The target was a recombinase with the sequence: MKRSPLKSRRDKPRRKAPERVQHNRTKPKAGAPPTARERQHIAEVGAMPCLVCGRPSTVHHVTASRHGGRITRTHKRVVPLCPVHHQIQHGPRESVEALNHGGFFDEYGIDLLAVADRLWAAFEARG

The starting nanobody, numbered sequentially along its chain, was: QVQLQESGGGLVQAGGSLRLSCTASGRTDSIPIMGWFRQAPGKEREFVATVRWKKGSTDYADSVKGRFTISRDNAKNTVYLQMNSLKPEDTAVYYCAAIDVFEFSPSSLLIYWGQGTQVTVSS

Here is the predicted structure of the unmutated complex.
């Protein structure tokens, strides 16, 4: 993906993209958008309480295990974490972004990858 | 399933103290987190405090830090909320919660709730 030189063009309403739908195969970064089922799962996860403290959540996409190593980002591997426990800017000592997944496990005893997989399995079991 | 029973609520003057208790029964051996939420009339239920059962680490809402203390008694499957320096703004129904982050199924709840205990702080 290429950003504008000084200012992001995402800010203004983008002209739809009939051409982009047909021809724009080059994607420096973009992953596939979520399916309808995946969007439903993300919405349900975002309505759950934070795994650490029970506060209202954001949705965190799990991309590492507690042992390190990258995990492919998917819209199925999501967990509920409040801003403090999710994002370094809100939780510079508490968040998964600050601690990484291993440090998060050491601090809270929560294996986020295992939780993400269990949440998806439970969602799938409900149809 | 898990059943939660709260006690210790009541009427207290501003500046006073109360201690809430919550005893868990049923399938409690896998519950990693217990804690307290509260709901004042006309407001949404809000987080107050939690304790992680194995590690003992705690988390508090900013509005209660320094005044409330959560603790646990593993032998009694009981969590306590010591509430000091109470203010009229602390008036609410207090709910015990058990948060099950490790056991999910289509028929299971993520959070088990007690029935609530009223705390009223008068001026």
């Amino acid at each position: 993906m290429k950003r504008s030189p000084l200012k992001s063009r995402r800010d203004k309403p983008r002209r739809k993209a009939p051409e982009r739908v047909q021809h724009n195969r080059t994607k420096p970064k973009a992953g596939a958008p979520p399916t309808a089922r995946e969007r439903q799962h993300i919405a349900e996860v975002g309505a759950m309480p934070c795994l650490v403290c029970g506060r209202p959540s954001t949705v965190h996409h799990v991309t590492a295990s507690r042992h390190g190593g990258r995990i492919t980002r998917t819209h199925k591997r999501v967990v509920p974490l409040c801003p403090v426990h999710h994002q370094i800017q809100h939780g510079p000592r508490e968040s998964v972004e600050a601690l990484n997944h291993g440090g998060f496990f050491d601090e809270y005893g929560i294996d986020l990858l295992a939780v993400a997989d269990r949440l998806w399995a439970a969602f799938e079991a409900r149809g | 399933q898990v059943q939660l029973q709260e006690s210790g609520g009541g009427l207290v003057q501003a500046g006073g103290s109360l201690r809430l208790s919550c005893t868990a029964s049923g399938r409690t051996d896998s519950i990693p987190i217990m804690g307290w939420f509260r709901q004042a009339p006309g407001k949404e239920r809000e987080f107050v405090a939690t304790v992680r059962w194995k590690k003992g680490s705690t988390d508090y809402a900013d509005s209660v830090k320094g005044r409330f203390t959560i603790s646990r008694d593993n032998a009694k499957n009981t969590v306590y909320l010591q509430m000091n320096s109470l203010k009229p703004e602390d008036t609410a129904v207090y709910y015990c919660a058990a948060i099950d982050v490790f056991e999910f199924s289509p028929s299971s709840l993520l959070i088990y709730w007690g029935q609530g205990t009223q705390v009223t702080v008068s001026s």

All structures and effects on binding were predicted rather than measured, and may be mistaken.

The first trial made the replacement L110M in the binder's CDR3, where leucine had grazed target M48. The variant was about level by the score, so the starting design remained the reference. Methionine found no lasting partner, and binder K55 lost its contacts with target D106 and E107.

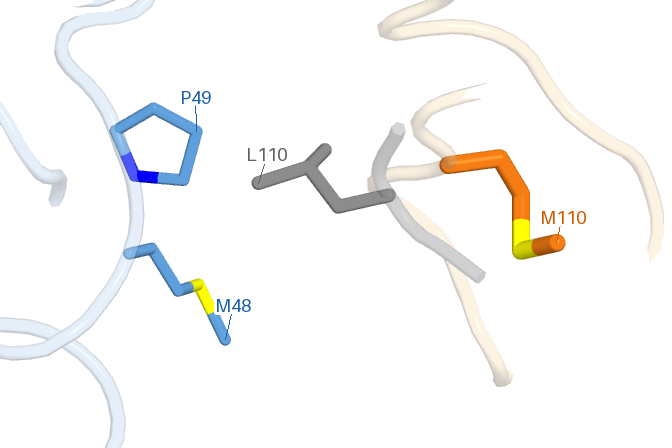
L110M is shown near target M48 and P49, with the old side chain gray, the new one orange and target residues blue. These views use one predicted model apiece and draw its polar contacts as dashes; the text counts only contacts that most of the models share.

D59G removed a CDR2 side chain that had rested against target C53. It was inferior by the score and was discarded. The binder could not be placed reliably, perhaps because glycine gave up that contact and loosened the backbone.

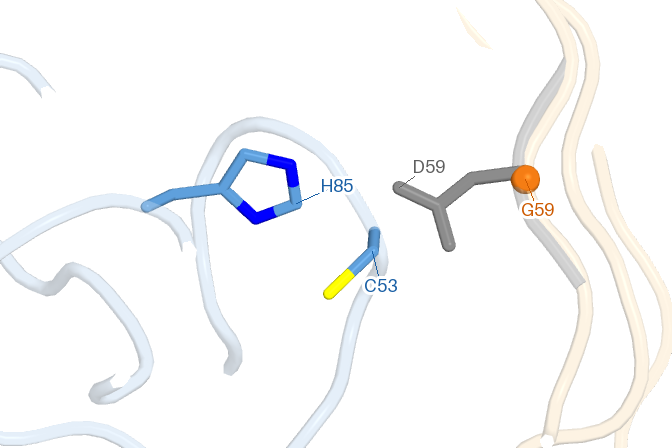
D59G is laid onto the earlier pose, near target C53 and H85.

In I33R+R52Q+K55Y, the original isoleucine had touched target V52, the arginine had contacted target Y108 and hydrogen-bonded to its backbone, and the lysine had bonded to the backbone of target D106 and E107. The combination was inferior by the score and was dropped. No dependable complex emerged. Burying a charge or losing backbone bonds could have been responsible, but the effects were not separated.

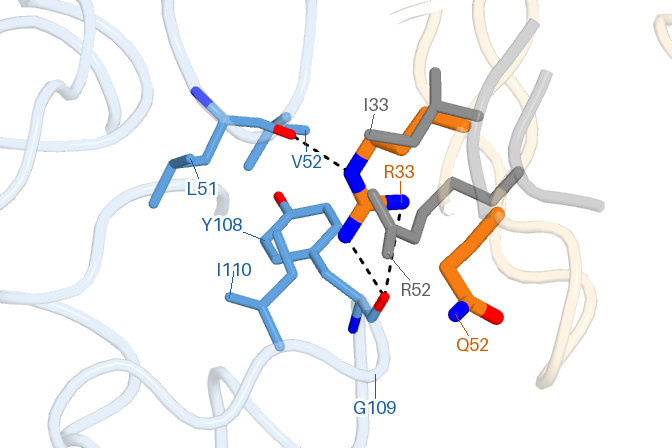
I33R+R52Q is shown with target L51, V52 and Y108.

P32N replaced a CDR1 proline that had no persistent contact with the target. The variant was far superior by the score and became the reference. Asparagine hydrogen-bonded to the backbone of target L51, while binder I33 gained contact with target C53, and binder F37 and I99 with target P49. Binder K55 let go of target D106 and E107, as did binder F104 of target L119. A polar side chain, or release from proline's rigidity, probably helped the binder settle around this target loop.

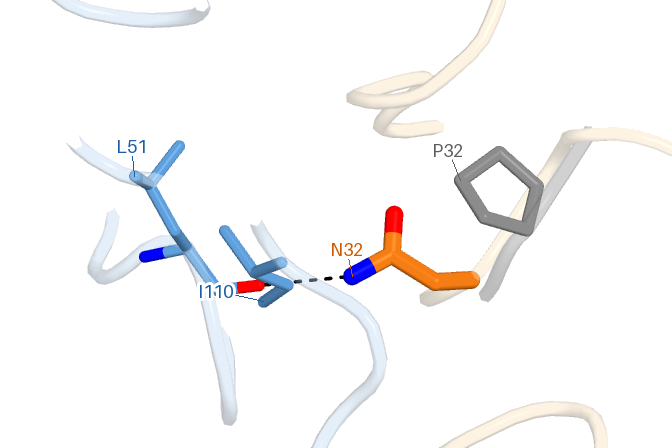
P32N is shown beside target L51 and I110.

F102G removed a CDR3 ring that had lain against target G109, at a position whose backbone bonded to target R118. It proved superior by the score and was carried forward. Glycine kept the hydrogen bond, which needs no side chain. The contacts did not explain the gain, although a more flexible loop may have fitted with less strain.

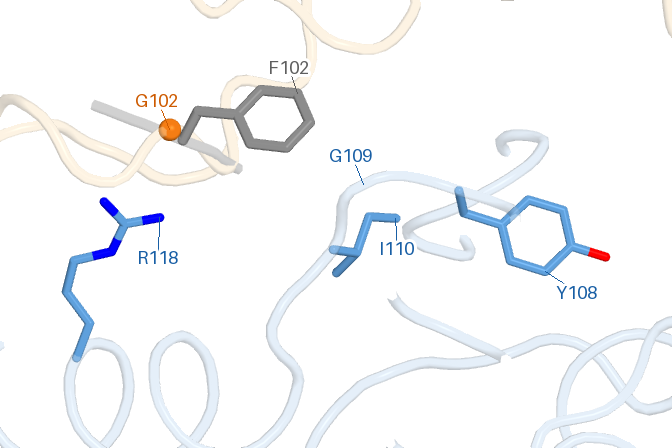
F102G is shown with target G109 and R118.

S57T added a methyl group to a CDR2 serine with no regular target partner. By the score the two designs were comparable, and the reference stood. Threonine also stayed out of contact, which probably explained the indifference.

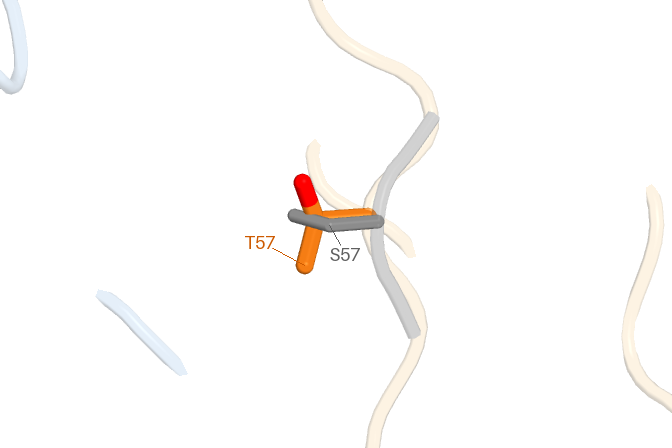
S57T is shown with no target residue close enough to draw.

The next trial combined T50N+L110I+I111M. Binder T50 had touched target C53 and bonded to its backbone, binder L110 now lay against target L51 and L119, and binder I111 met target P49. The result was far inferior by the score and was not kept. In a shifted pose, the asparagine only brushed target V52, the new isoleucine had no stable contact, and the methionine reached target P49 and G54. Binder N32 gained a bond to the backbone of target G109, but binder I33, F37 and F47 each lost packing. The hold on the target loop had apparently loosened, though this trial alone could not assign the cause.

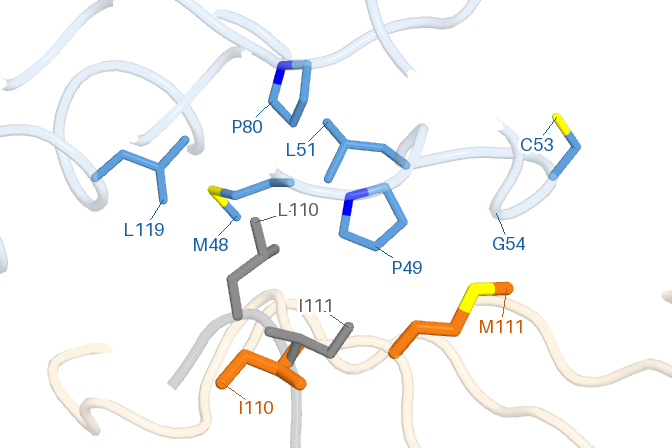
L110I+I111M is shown among target P49, L51, G54 and L119.

P106Y exchanged a CDR3 proline that had lightly touched target R118. By the score it was far inferior, and proline was retained. With no trustworthy placement of the variant, the cause was uncertain, but the rigid aromatic ring may have crowded the neighbouring target helix.

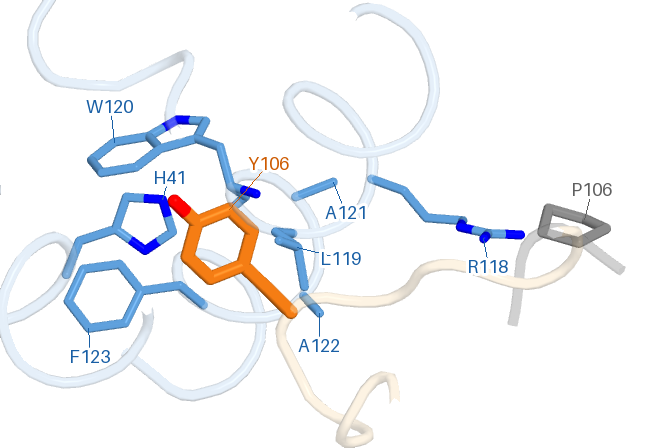
P106Y is laid onto the earlier pose, near target R118, A121 and A122.

N32L altered the CDR1 asparagine, which in the current reference leaned on target I110. The variant was inferior by the score and was set aside. Leucine touched the same residue, so packing did not account for the difference. The position may have preferred a small side chain capable of hydrogen bonding.

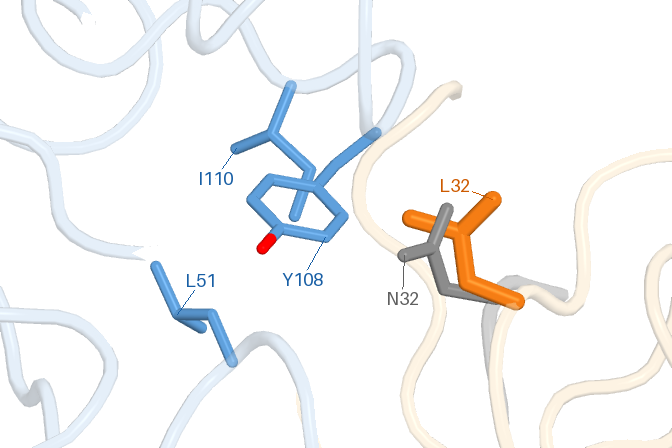
N32L is shown with target L51, Y108 and I110.

T50I+P106R+S108Y replaced the threonine bonded to the backbone of target C53, the proline skimming target R118, and a serine hydrogen-bonded to that same arginine. This design was far inferior by the score, leaving the reference unchanged. Its position on the target was unresolved. Loss of the small hydroxyl-bearing side chains and a positive charge near target R118 were both plausible causes.

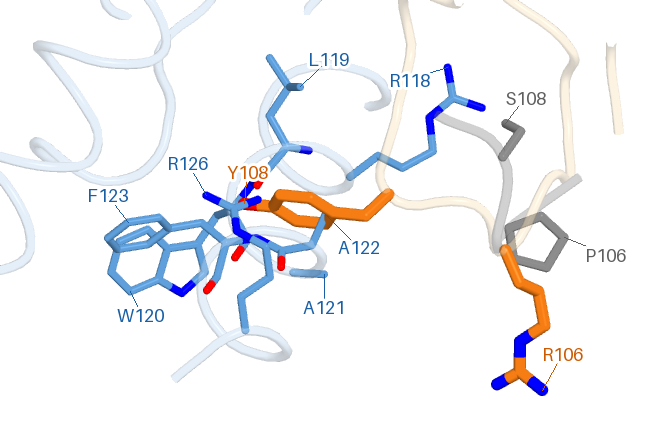
P106R+S108Y is laid onto the earlier pose, near target R118, A122 and R126.

L110I was then tried alone, at the leucine lying against target L51 and L119. It was far inferior by the score and was rejected. No reliable binding arrangement was predicted, so this replacement was damaging even without its earlier companions. Isoleucine is similarly hydrophobic but branches next to the backbone, unlike leucine or the previously tolerated methionine, which suggested a problem of shape.

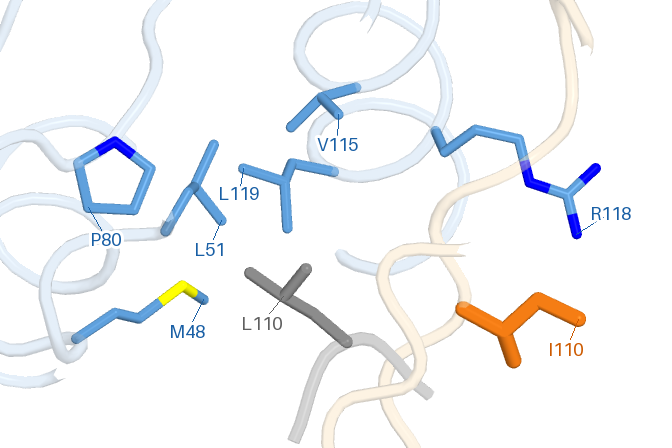
L110I is shown among target L51, V115 and L119.

In I33L+K54R+L109P, only the isoleucine had consistently touched the target, at V52 and C53. The combination was superior by the score, and all three replacements entered the reference. Binder L33 kept those partners, while binder R54 and P109 remained unengaged. Binder I99 gained target L51 and binder L110 gained target V115, whereas packing was lost between binder R52 and target Y108, and between binder D59 and target R55. Closer hydrophobic packing may have produced the gain, but no single replacement could be credited.

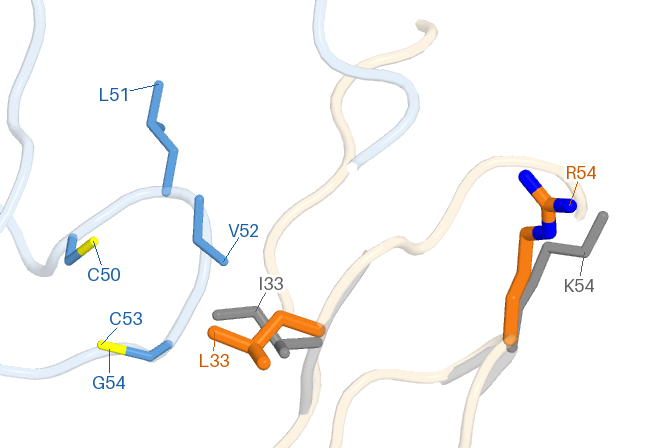
I33L+K54R is shown with target V52 and C53.

N32D placed a charge where asparagine now made only glancing contact with target L51, Y108 and I110. The score was essentially unchanged, and asparagine stayed. Aspartate grazed the latter two residues, while binder R52 and K55 gained hydrogen bonds to the target backbone. Its tolerance, in contrast to leucine, supported a preference for small polar residues here.

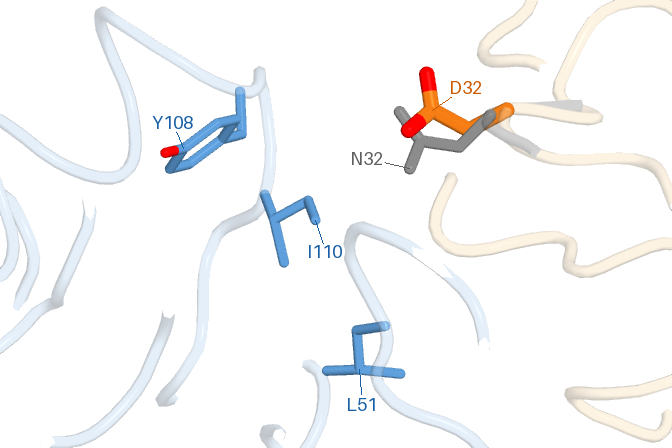
N32D is shown near target L51, Y108 and I110.

F104K replaced a CDR3 ring that had rested on target R118. The variant was roughly equal by the score and was not adopted. Lysine scarcely reached the arginine, but binder E103 came against it, and binder R52 and D59 recovered their earlier packing. These adjustments may have offset the loss of the ring.

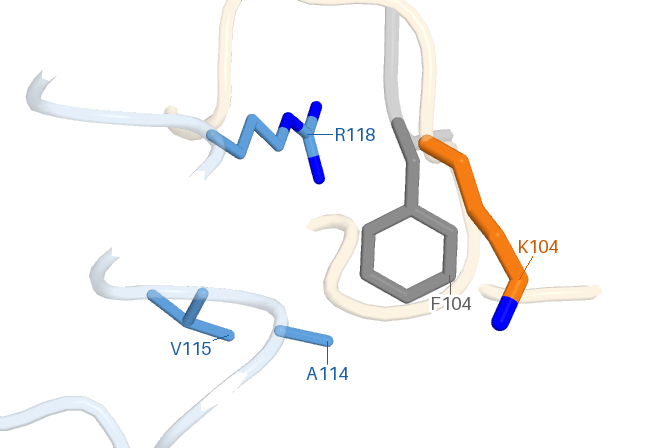
F104K is shown beside target V115 and R118.

L33H changed the CDR1 leucine covering target V52 and C53. It was far inferior by the score, so leucine remained. Histidine held only target V52, and the neighbouring CDR2 also suffered: binder T50 lost its bond to target C53, binder D59 its packing there, and binder R52 its contact with target V52. A polar ring probably fitted this nonpolar patch poorly.

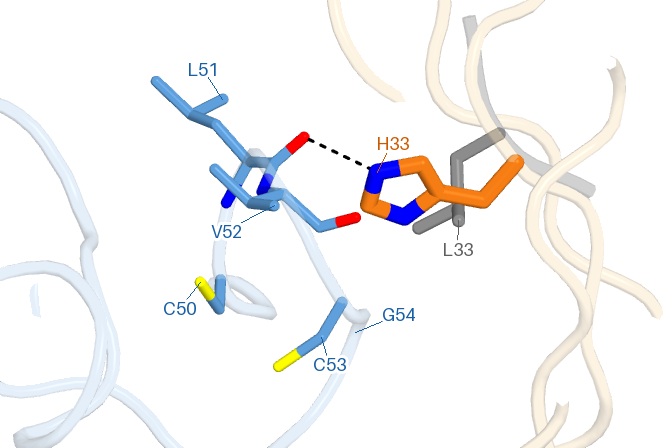
L33H is shown against target V52 and C53.

T50S removed the methyl group from the threonine that both touched target C53 and bonded to its backbone. By the score it was on a par with the reference, which was retained. Serine lost the packing but preserved the hydrogen bond, suggesting that the hydroxyl was the more important feature.

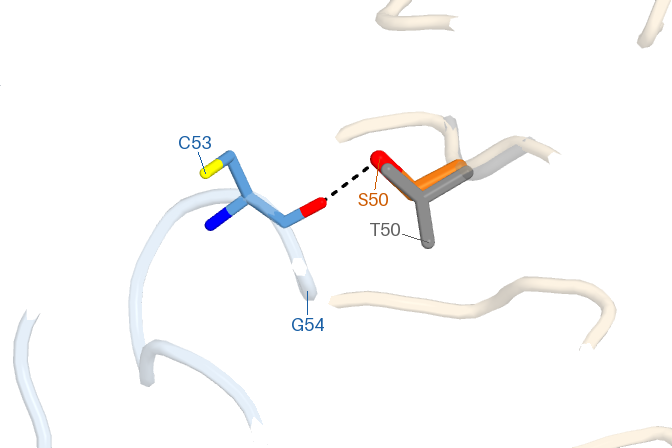
T50S is shown with target C53 and G54.

S105W+P106M+I111F enlarged three CDR3 residues. The serine had brushed target R118, the proline had skimmed target A121 and A122, and the isoleucine had sat against target M48 and P49. The score hardly moved, and the replacements were not kept. Phenylalanine retained the isoleucine's partners, while the new tryptophan and methionine made no lasting contact. Binder W113 gained target P49, and binder L110 lost target V115. The bulk at positions 105 and 106 may have been tolerated because it stayed clear of the helix.

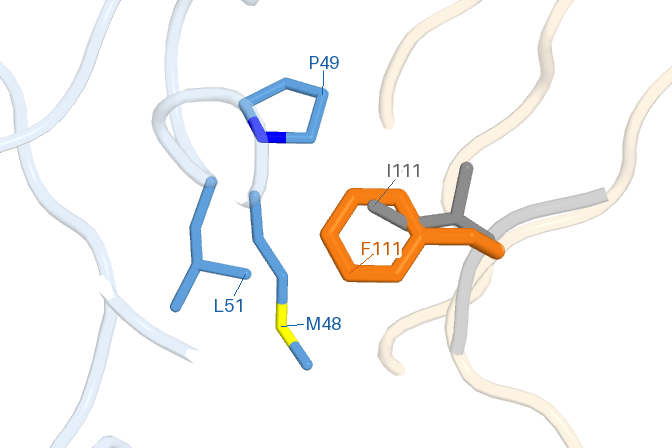
I111F is shown beside target M48, P49 and L51.

I99T put a smaller, polar residue in place of the CDR3 isoleucine that contacted target L51. The variant was far inferior by the score and was discarded. Threonine had no stable partner and the binder adopted a different pose, suggesting that this hydrophobic contact had helped fix its orientation.

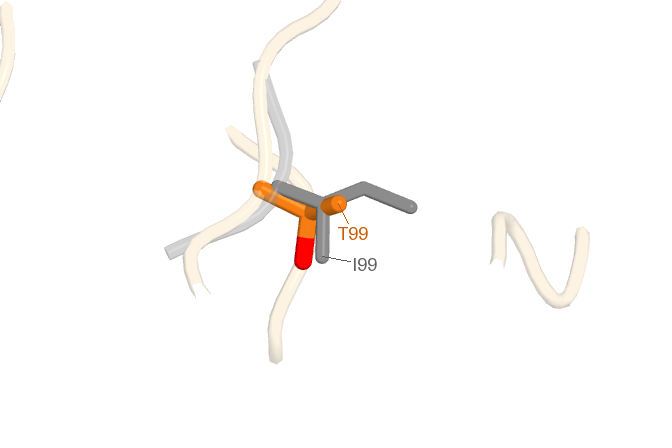
I99T is shown with the old binder laid onto the new pose and no target residue close enough to draw.

The best design carried P32N+I33L+K54R+F102G+L109P, had a confidently predicted interface, and was far superior to the start by the score. Its sequence was: QVQLQESGGGLVQAGGSLRLSCTASGRTDSINLMGWFRQAPGKEREFVATVRWRKGSTDYADSVKGRFTISRDNAKNTVYLQMNSLKPEDTAVYYCAAIDVGEFSPSSPLIYWGQGTQVTVSS

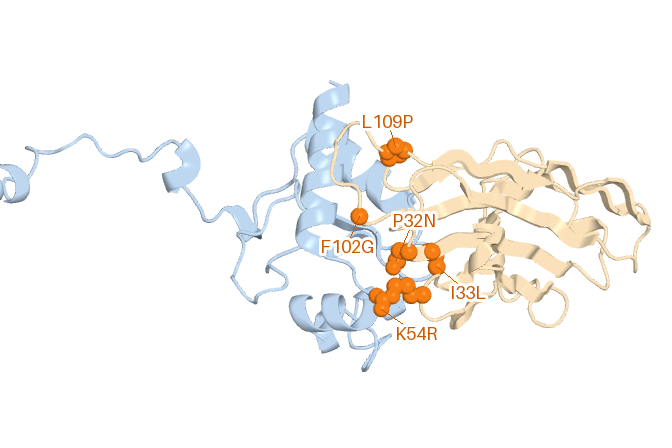
The whole final complex is shown with the target pale blue, the binder pale orange and side chains differing from the start as orange spheres.

Overall, the predictions favored a binder that enclosed the target loop from M48 to R55 with well-fitted hydrophobic side chains. Binder L33 on target V52 and C53, binder I99 on target L51, and binder L110 bridging target L51, V115 and L119 appeared central, supported by binder F37, F47 and I111. Around this core, they favored a small polar residue at binder position 32, a hydroxyl at 50 for the backbone of target C53, and glycine over phenylalanine at 102. Aspartate was preferred to glycine at 59, where it formed a salt bridge with target R55 in the final model. Binder positions 57 and 104 tolerated the replacements tried. The changes to avoid, for predicted binding, were polar residues at 33 or 99, leucine at 32, branching next to the backbone at 110, and tyrosine at 106 beside the target helix.